# Side-chain changes in a minibinder against RimK

The target is the S6 modification enzyme RimK.

Target sequence: MKDLTTQTGIIVKCSKTAIEFFQNAQLVDFFSALEIPKEFQDIAVEFYDLIMENDHLAALLGCRGNYDIAIQIDEVTGTMTGWHWFK

Starting binder sequence: NIDLEAMSFDEVIEFLDELEKEYPDYADVISTLKDMFREARDAAEEYAPELLAARKKEDTNQVEKLLRRIKKQQ

Computed backbone of the complex, before any changes:
């Protein structure tokens, strides 16, 4: 899985079920696939990548069907701030 | 009910092993937390006592966060 370093120096690691945030090699936060909106849990398969969209972190969630979901995550709080379909 | 700060590193690791069996959907986070506790345990002689305590407190905070999120999912 690819690591991503935020502008604030947090190292973000993507696993199939979680996005994990590290500072000084220590886990300081995480976002679980089970924390996505309930409406998507039936189609969600796994996280597969991390991207920066306009300087904001997004986790790419693989889904059943024609589109995936980009989950926008606040790197400070580890919480979802938004989402959009991703092709 | 569970006072994680009172538990040894090994006791927390054993607790996390059991938690992983009950909540396999959190296995990646639980595995990471076990590694953090193992690393701190294995490096304990290299830490000043106050730094070891701070490391344990932070690792424990992440376990408590996990437990709160598990409860929220129910």
């Amino acid at each position: 899985m690819k690591d991503l370093t935020t502008q604030t120096g947090i190292i973000v690691k993507c696993s199939k079920t979680a996005i994990e945030f590290f500072q000084n090699a220590q886990l300081v936060d995480f976002f679980s696939a089970l924390e996505i909106p309930k409406e998507f849990q039936d189609i969600a398969v796994e996280f597969y990548d991390l991207i920066m969209e306009n300087d904001h972190l997004a986790a790419l969630l693989g889904c059943r069907g024609n589109y995936d979901i980009a989950i926008q995550i606040d790197e400070v709080t580890g919480t979802m701030t938004g989402w959009h379909w991703f092709k | 009910n569970i006072d994680l700060e009172a538990m040894s590193f090994d006791e927390v690791i054993e607790f996390l092993d059991e938690l992983e069996k009950e909540y396999p959907d959190y296995a990646d986070v639980i595995s990471t937390l076990k590694d953090m506790f193992r690393e701190a345990r294995d490096a304990a002689e290299e830490y000043a006592p106050e730094l070891l305590a701070a490391r344990k407190k932070e690792d424990t905070n992440q376990v408590e966060k996990l437990l709160r999120r598990i409860k929220k999912q129910q």

All structures and effects on binding described here are computed predictions, and none has been tested by experiment.

1. The first candidate, R69K, changes an arginine in the binder's third helix that forms salt bridges with target Asp29 and Glu35 and hydrogen-bonds to the backbone of target Phe30. The variant is predicted to bind far better than the starting design and becomes the incumbent, the design on which further changes are made. Lys69 keeps these contacts except the bridge to Asp29, while binder Met36 and Arg55 gain contacts with target Phe22 and Gln26, respectively. The shorter cation may let the helices settle more favorably.

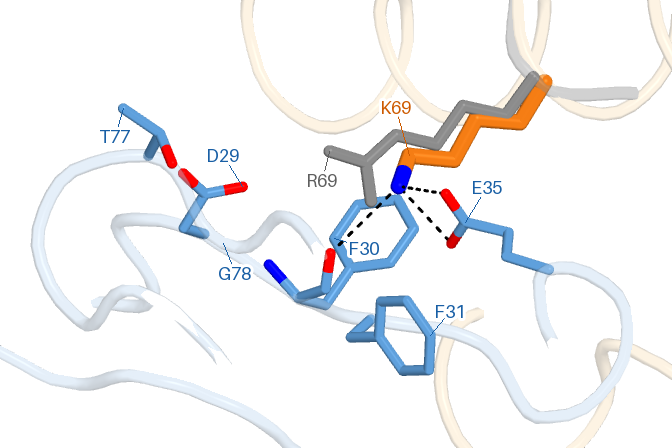
R69K near target Asp29, Phe30 and Glu35, with the old side chain gray, the new one orange and target residues blue. Dashes in these pictures mark polar contacts in a single prediction; some don't hold up in repeat predictions, and the text doesn't count them.

2. Q62H and K65E replace binder Gln62, which contacts target Leu27 and Val28, and binder Lys65, which pairs with target Asp29. The candidate behaves in the model as a severely compromised binder. No reliable pose emerges. Repulsion between the new glutamate and Asp29 is plausible, although the histidine may contribute.

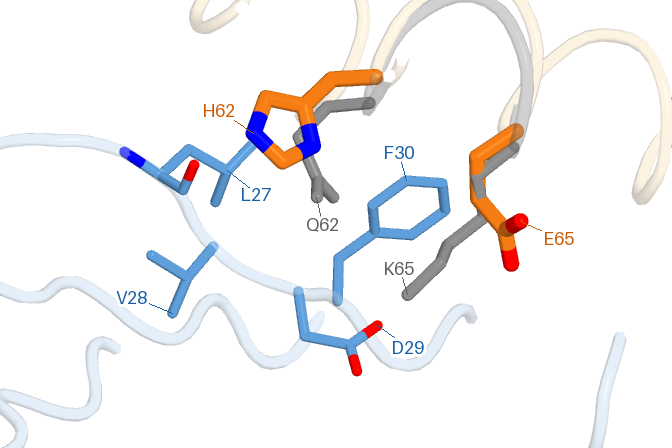
Q62H and K65E beside target Leu27, Val28, Asp29 and Phe30.

3. Q62K alters the same glutamine, while L66Y replaces a third-helix leucine resting on target Phe30. Checked in silico, the pair looks like a large downgrade. The binder cannot be placed with confidence, so crowding by the tyrosine is only one possible cause.

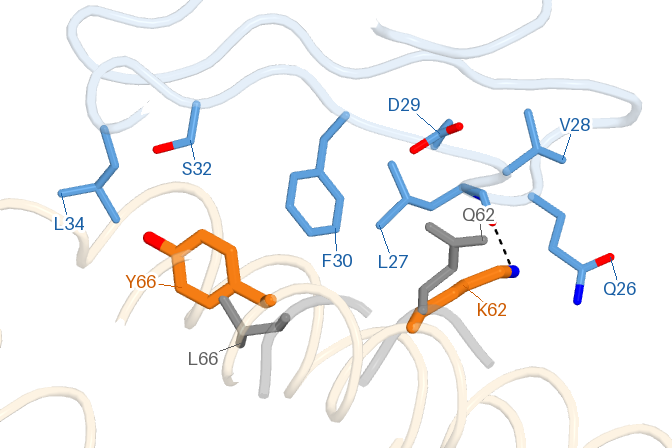
Q62K and L66Y with target Leu27, Val28 and Phe30.

4. E58N shortens a binder glutamate lying against target Gln26, and L66Y again replaces the leucine on target Phe30. Compared with the incumbent, the pair is predicted to reduce affinity sharply. Again there is no dependable pose. Suspicion falls on the shared tyrosine, though neither candidate isolates it.

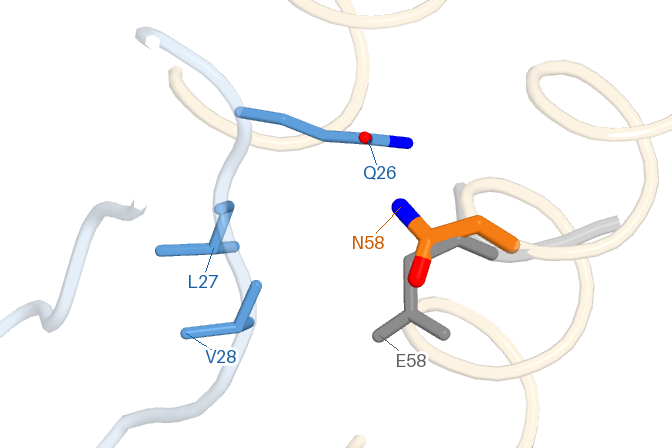
E58N, laid onto the earlier design's pose, near target Gln26, Leu27 and Val28.

5. K65N and L66F change neighboring binder residues that both touch target Phe30, the lysine also bridging to target Asp29. When they are introduced, predicted binding declines steeply. Phe66 still meets Phe30, but Asn65 makes no lasting contact, and binder Thr32 and Met36 lose target Leu27. Both the missing charge pair and the added bulk could be responsible.

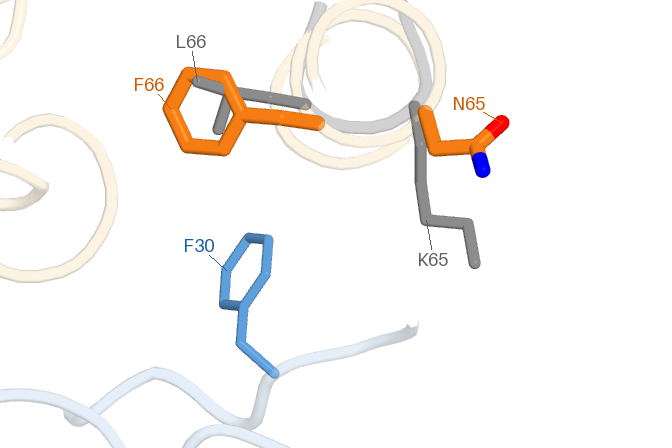
K65N and L66F at target Phe30, with the old binder laid onto the new pose.

6. E58Q neutralizes the binder glutamate on target Gln26, and Q73N shortens a glutamine that hydrogen-bonds to the backbone of target Leu34. If both go ahead, the incumbent is expected to be outperformed, and so they are carried forward. Gln58 stays on Gln26 and adds a hydrogen bond to the backbone of target Leu27, whereas Asn73 only grazes Leu34. An amide can donate a bond that a carboxylate cannot, which may explain the gain, but the changes are not separated.

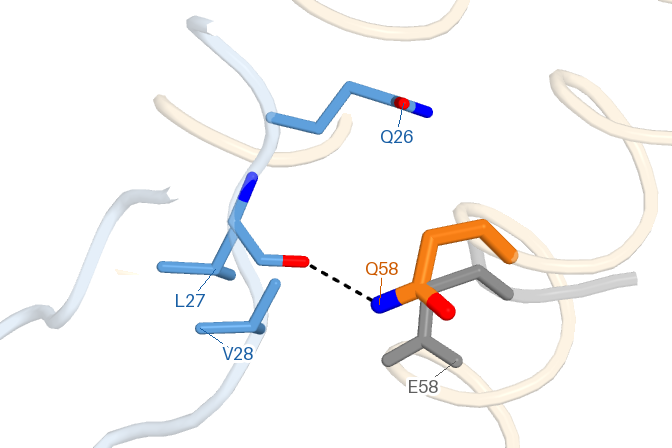
E58Q alongside target Gln26, Leu27 and Val28.

7. D28E lengthens an aspartate in the binder's second helix that hydrogen-bonds to target Ser15, Thr17 and the Lys16 backbone. Q62Y replaces the glutamine on target Leu27 and Val28. For this variant, the modeled interface binds far worse. Without a trustworthy pose the cause is unclear, although either larger side chain might fit poorly.

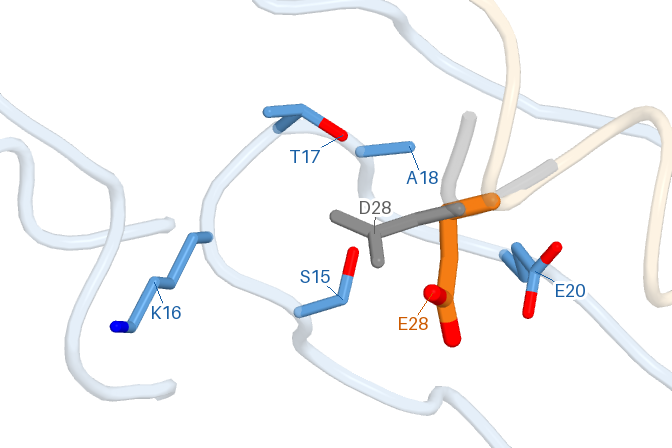
D28E near target Ser15, Lys16 and Thr17.

8. Y26A trims a binder loop tyrosine lying on target Ser32 and Leu34, and Q62I replaces the glutamine bonded to the backbone of target Val28. The variant behaves computationally as an improved binder and becomes the incumbent. Ile62 gives up that bond but nestles against target Leu27, Val28 and Phe30, a nonpolar patch that should suit it. Ala26 retains Leu34, while binder Asp25 gains contacts with target Ser32 and Ala33, and the backbone of binder Asp28 bonds to target Thr17. Either better packing or a closer loop could account for the gain.

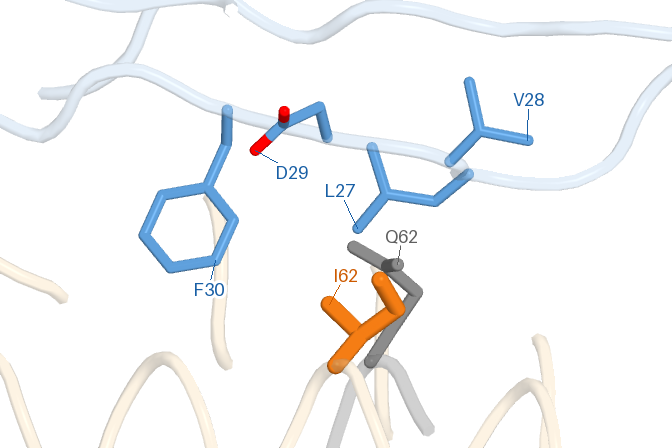
Q62I against target Leu27, Val28 and Phe30.

9. L66A alone shortens the binder leucine on target Phe30. In silico, it looks like a major downgrade. Ala66 still reaches Phe30, but the binder loop loses contacts with target Ala33 and Leu34. Alanine probably fills too little of the space beside the ring.

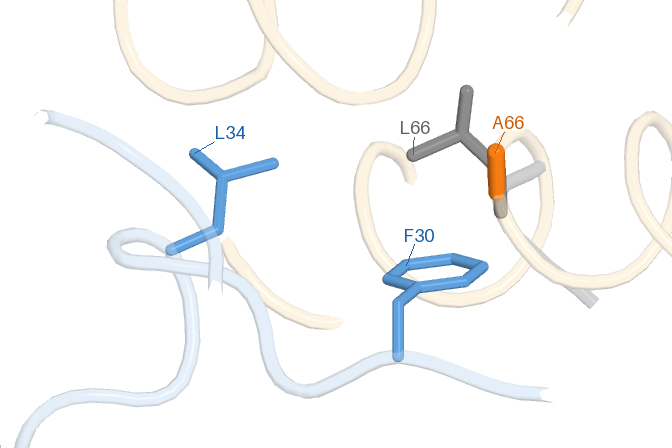
L66A with target Phe30 and Leu34.

10. A27P changes an alanine at the start of the binder's second helix that only brushes target Thr17. Relative to the incumbent, it is predicted to reduce affinity. Pro27 sits against Thr17, but binder Asp25 loses its hold on target Ser32, Ala33 and Leu34. The rigid proline may redirect the preceding loop.

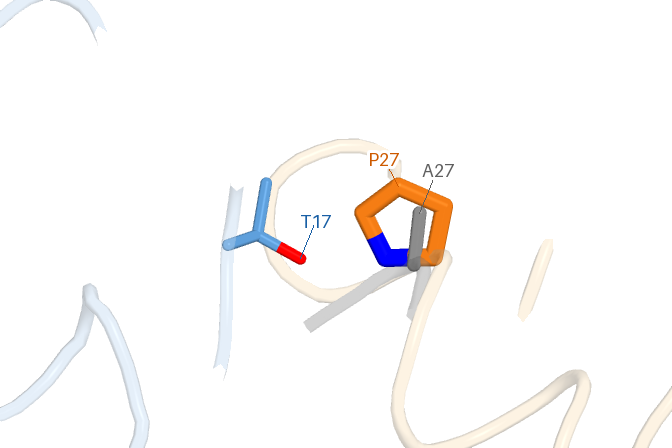
A27P beside target Thr17.

11. V29F and K69N replace binder residues that both contact target Phe30, the lysine also forming a salt bridge with target Glu35. When they enter the incumbent, modeled binding falls greatly. Phe29 spreads across target Ala18, Glu20, Leu27 and Phe30, while Asn69 hydrogen-bonds to Glu35 but leaves Phe30, and binder Asp25 disengages. The ring may act as a wedge, or the lost salt bridge may matter more.

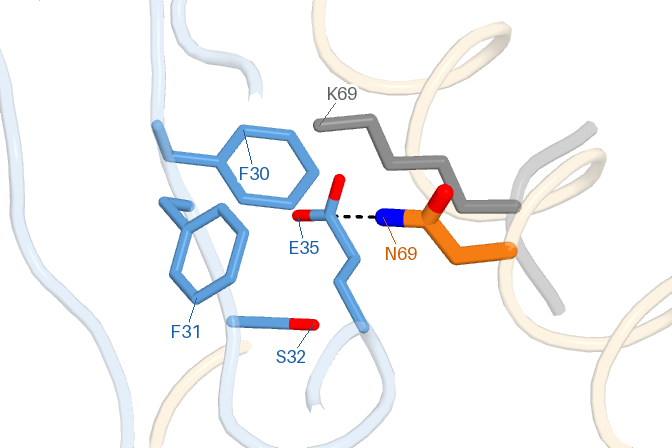
K69N near target Phe30 and Glu35.

12. D25G removes the side chain of a binder loop residue that touches target Ala33 and Leu34 and bonds through its backbone to target Ser32. If it goes ahead, the incumbent is expected to be roughly matched, so the aspartate stays. Gly25 keeps only the backbone bond, suggesting that the side chain adds little.

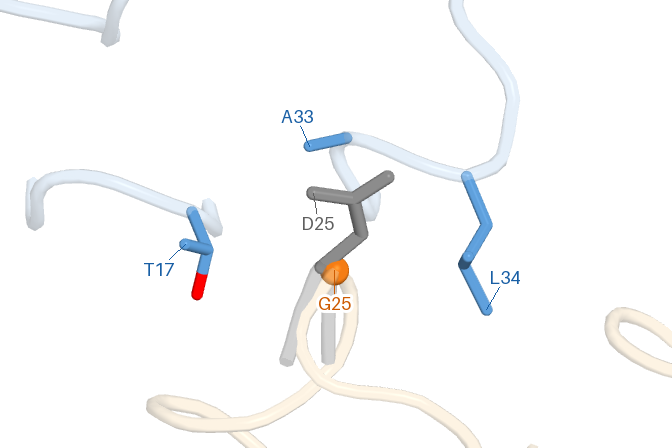
D25G next to target Ala33 and Leu34.

13. D28E, now alone, lengthens the binder aspartate bonded to target Ser15, Lys16 and Thr17. This variant is predicted to bind worse. Glu28 keeps the side-chain hydrogen bonds but loses the packing on Ser15 and the bond from its own backbone to Thr17. The extra methylene probably holds the helix away from this target loop.

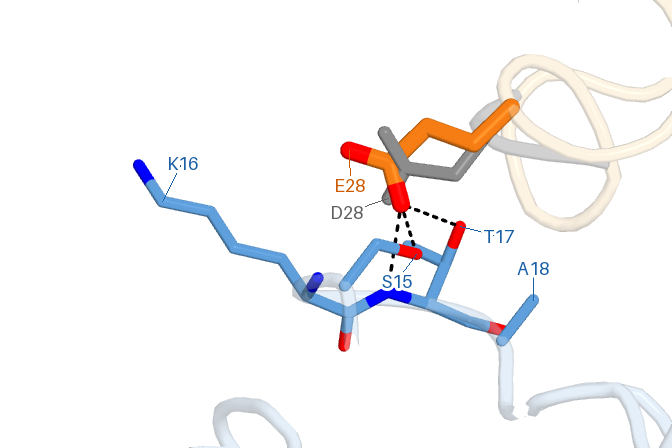
D28E with target Ser15, Lys16, Thr17 and Ala18.

14. M36L replaces a binder methionine in the second helix that lies across target Gln26 and Leu27. The variant behaves in the model as about equivalent to the incumbent, which is retained. Leu36 touches only Leu27, and binder Thr32 and Arg55 lose some packing. Another nonpolar residue of similar size appears sufficient here.

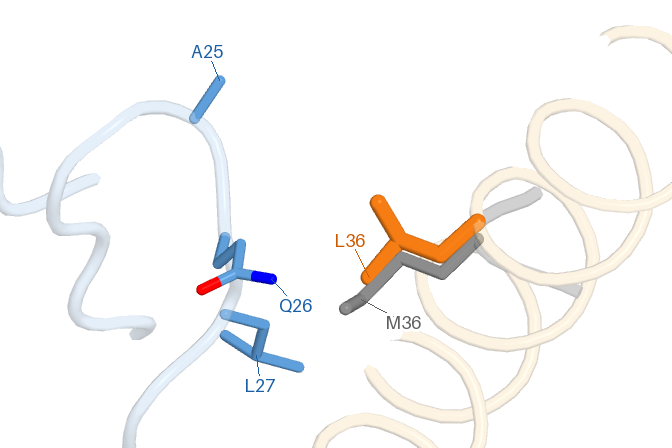
M36L beside target Gln26 and Leu27.

15. D25S changes the binder loop residue on target Ala33 and Leu34, and D28L replaces the aspartate bonded to target Ser15, Lys16 and Thr17. Checked computationally, the pair looks like a severe downgrade. The pose shifts, with Ser25 keeping only Leu34 and Leu28 scarcely reaching the target. Since position 25 tolerates glycine, the likelier cause is that a leucine side chain cannot hydrogen-bond.

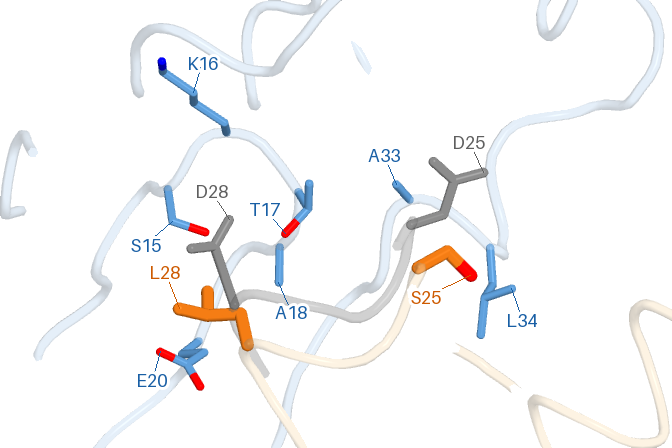
D28L and D25S near target Ser15, Thr17, Ala33 and Leu34.

16. R55Q replaces a binder arginine in the third helix that leans on target Gln26. Compared with the incumbent, it is predicted to lower affinity greatly. Gln55 finds no stable partner. Arginine's reach or charge may matter, but the contacts do not explain so large an effect, since M36L loses the same packing without evident cost.

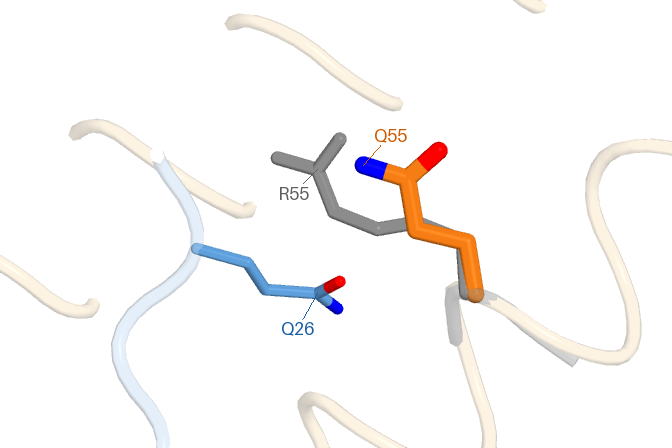
R55Q opposite target Gln26.

17. A27G changes the binder alanine that skims target Thr17, and L66F changes the leucine on target Phe30. When both are introduced, computed binding drops sharply. Each position keeps its neighbor, but binder Leu33 loses target Leu27, and binder Asp25 loses target Ser32 and Ala33. The larger ring may displace the helices, or glycine may loosen one.

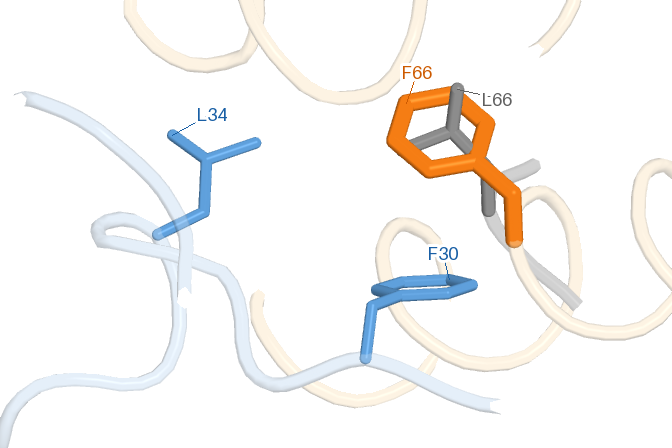
L66F with target Phe30 and Leu34.

18. D25A replaces the binder aspartate that contacts target Ser32, Ala33 and Leu34, together with A27G beside target Thr17. With these changes, predicted binding about matches that of the incumbent, which stays in place. Ala25 touches only Leu34, and Gly27 remains marginal. This tolerance of glycine points to L66F as the likely liability in the previous candidate.

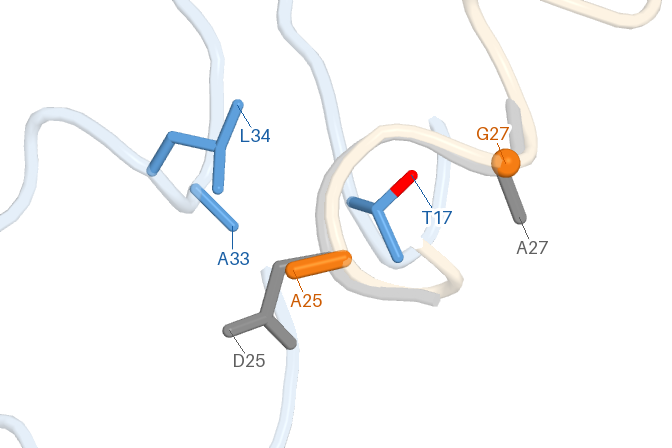
D25A and A27G near target Thr17, Ala33 and Leu34.

19. V29W and K69Y put aromatic rings in place of the binder valine on target Phe30 and the lysine that engages target Phe30 and Glu35. The variant is predicted to bind far worse. No credible pose is found. Excess bulk and loss of the positive charge are both possible causes, as in candidate 11.

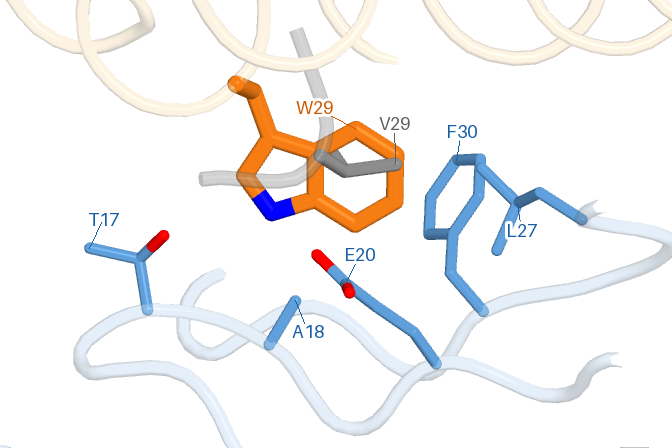
V29W among target Ala18, Glu20, Leu27 and Phe30.

The best design overall is candidate 8, which carries Y26A, E58Q, Q62I, R69K and Q73N. Its interface is modeled with confidence, and it is predicted to bind far better than the starting design.

Final binder sequence: NIDLEAMSFDEVIEFLDELEKEYPDAADVISTLKDMFREARDAAEEYAPELLAARKKQDTNIVEKLLRKIKKNQ

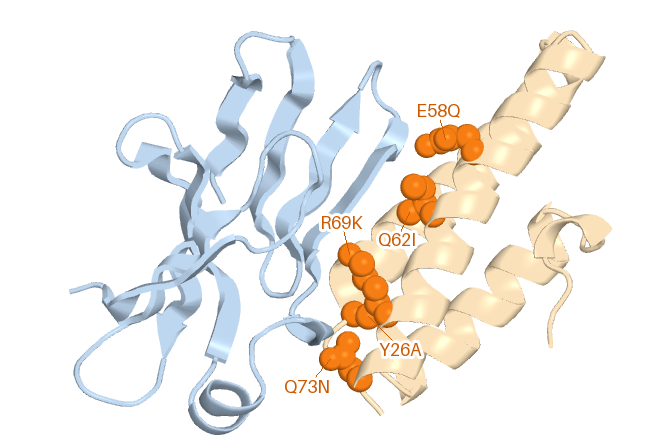
The final complex, with the target pale blue, the binder pale orange and side chains that differ from the start as orange spheres.

The predictions favor a binder that covers target Leu27, Val28 and Phe30 with moderately sized nonpolar side chains: Val29, Leu33, Ile62, Leu66 and methionine or leucine at 36. Size appears critical at binder position 66, where alanine is very costly. Every candidate with an aromatic residue at 29, 62 or 66 also fares far worse, although each carries a second change.

Around this core, the predictions favor polar side chains of particular length and charge. Binder Asp28 suits target Ser15, Lys16 and Thr17 better than glutamate does, and binder Thr32 hydrogen-bonds to target Glu20. Binder Lys65 and Lys69 pair with target Asp29 and Glu35, respectively, with lysine strongly preferred to arginine at 69. Arginine is strongly preferred to glutamine at 55, beside target Gln26. Binder positions 25 and 27 accept small residues, but the models disfavor proline at 27, and every candidate that removes the positive charge at 55, 65 or 69 is predicted to bind much more weakly.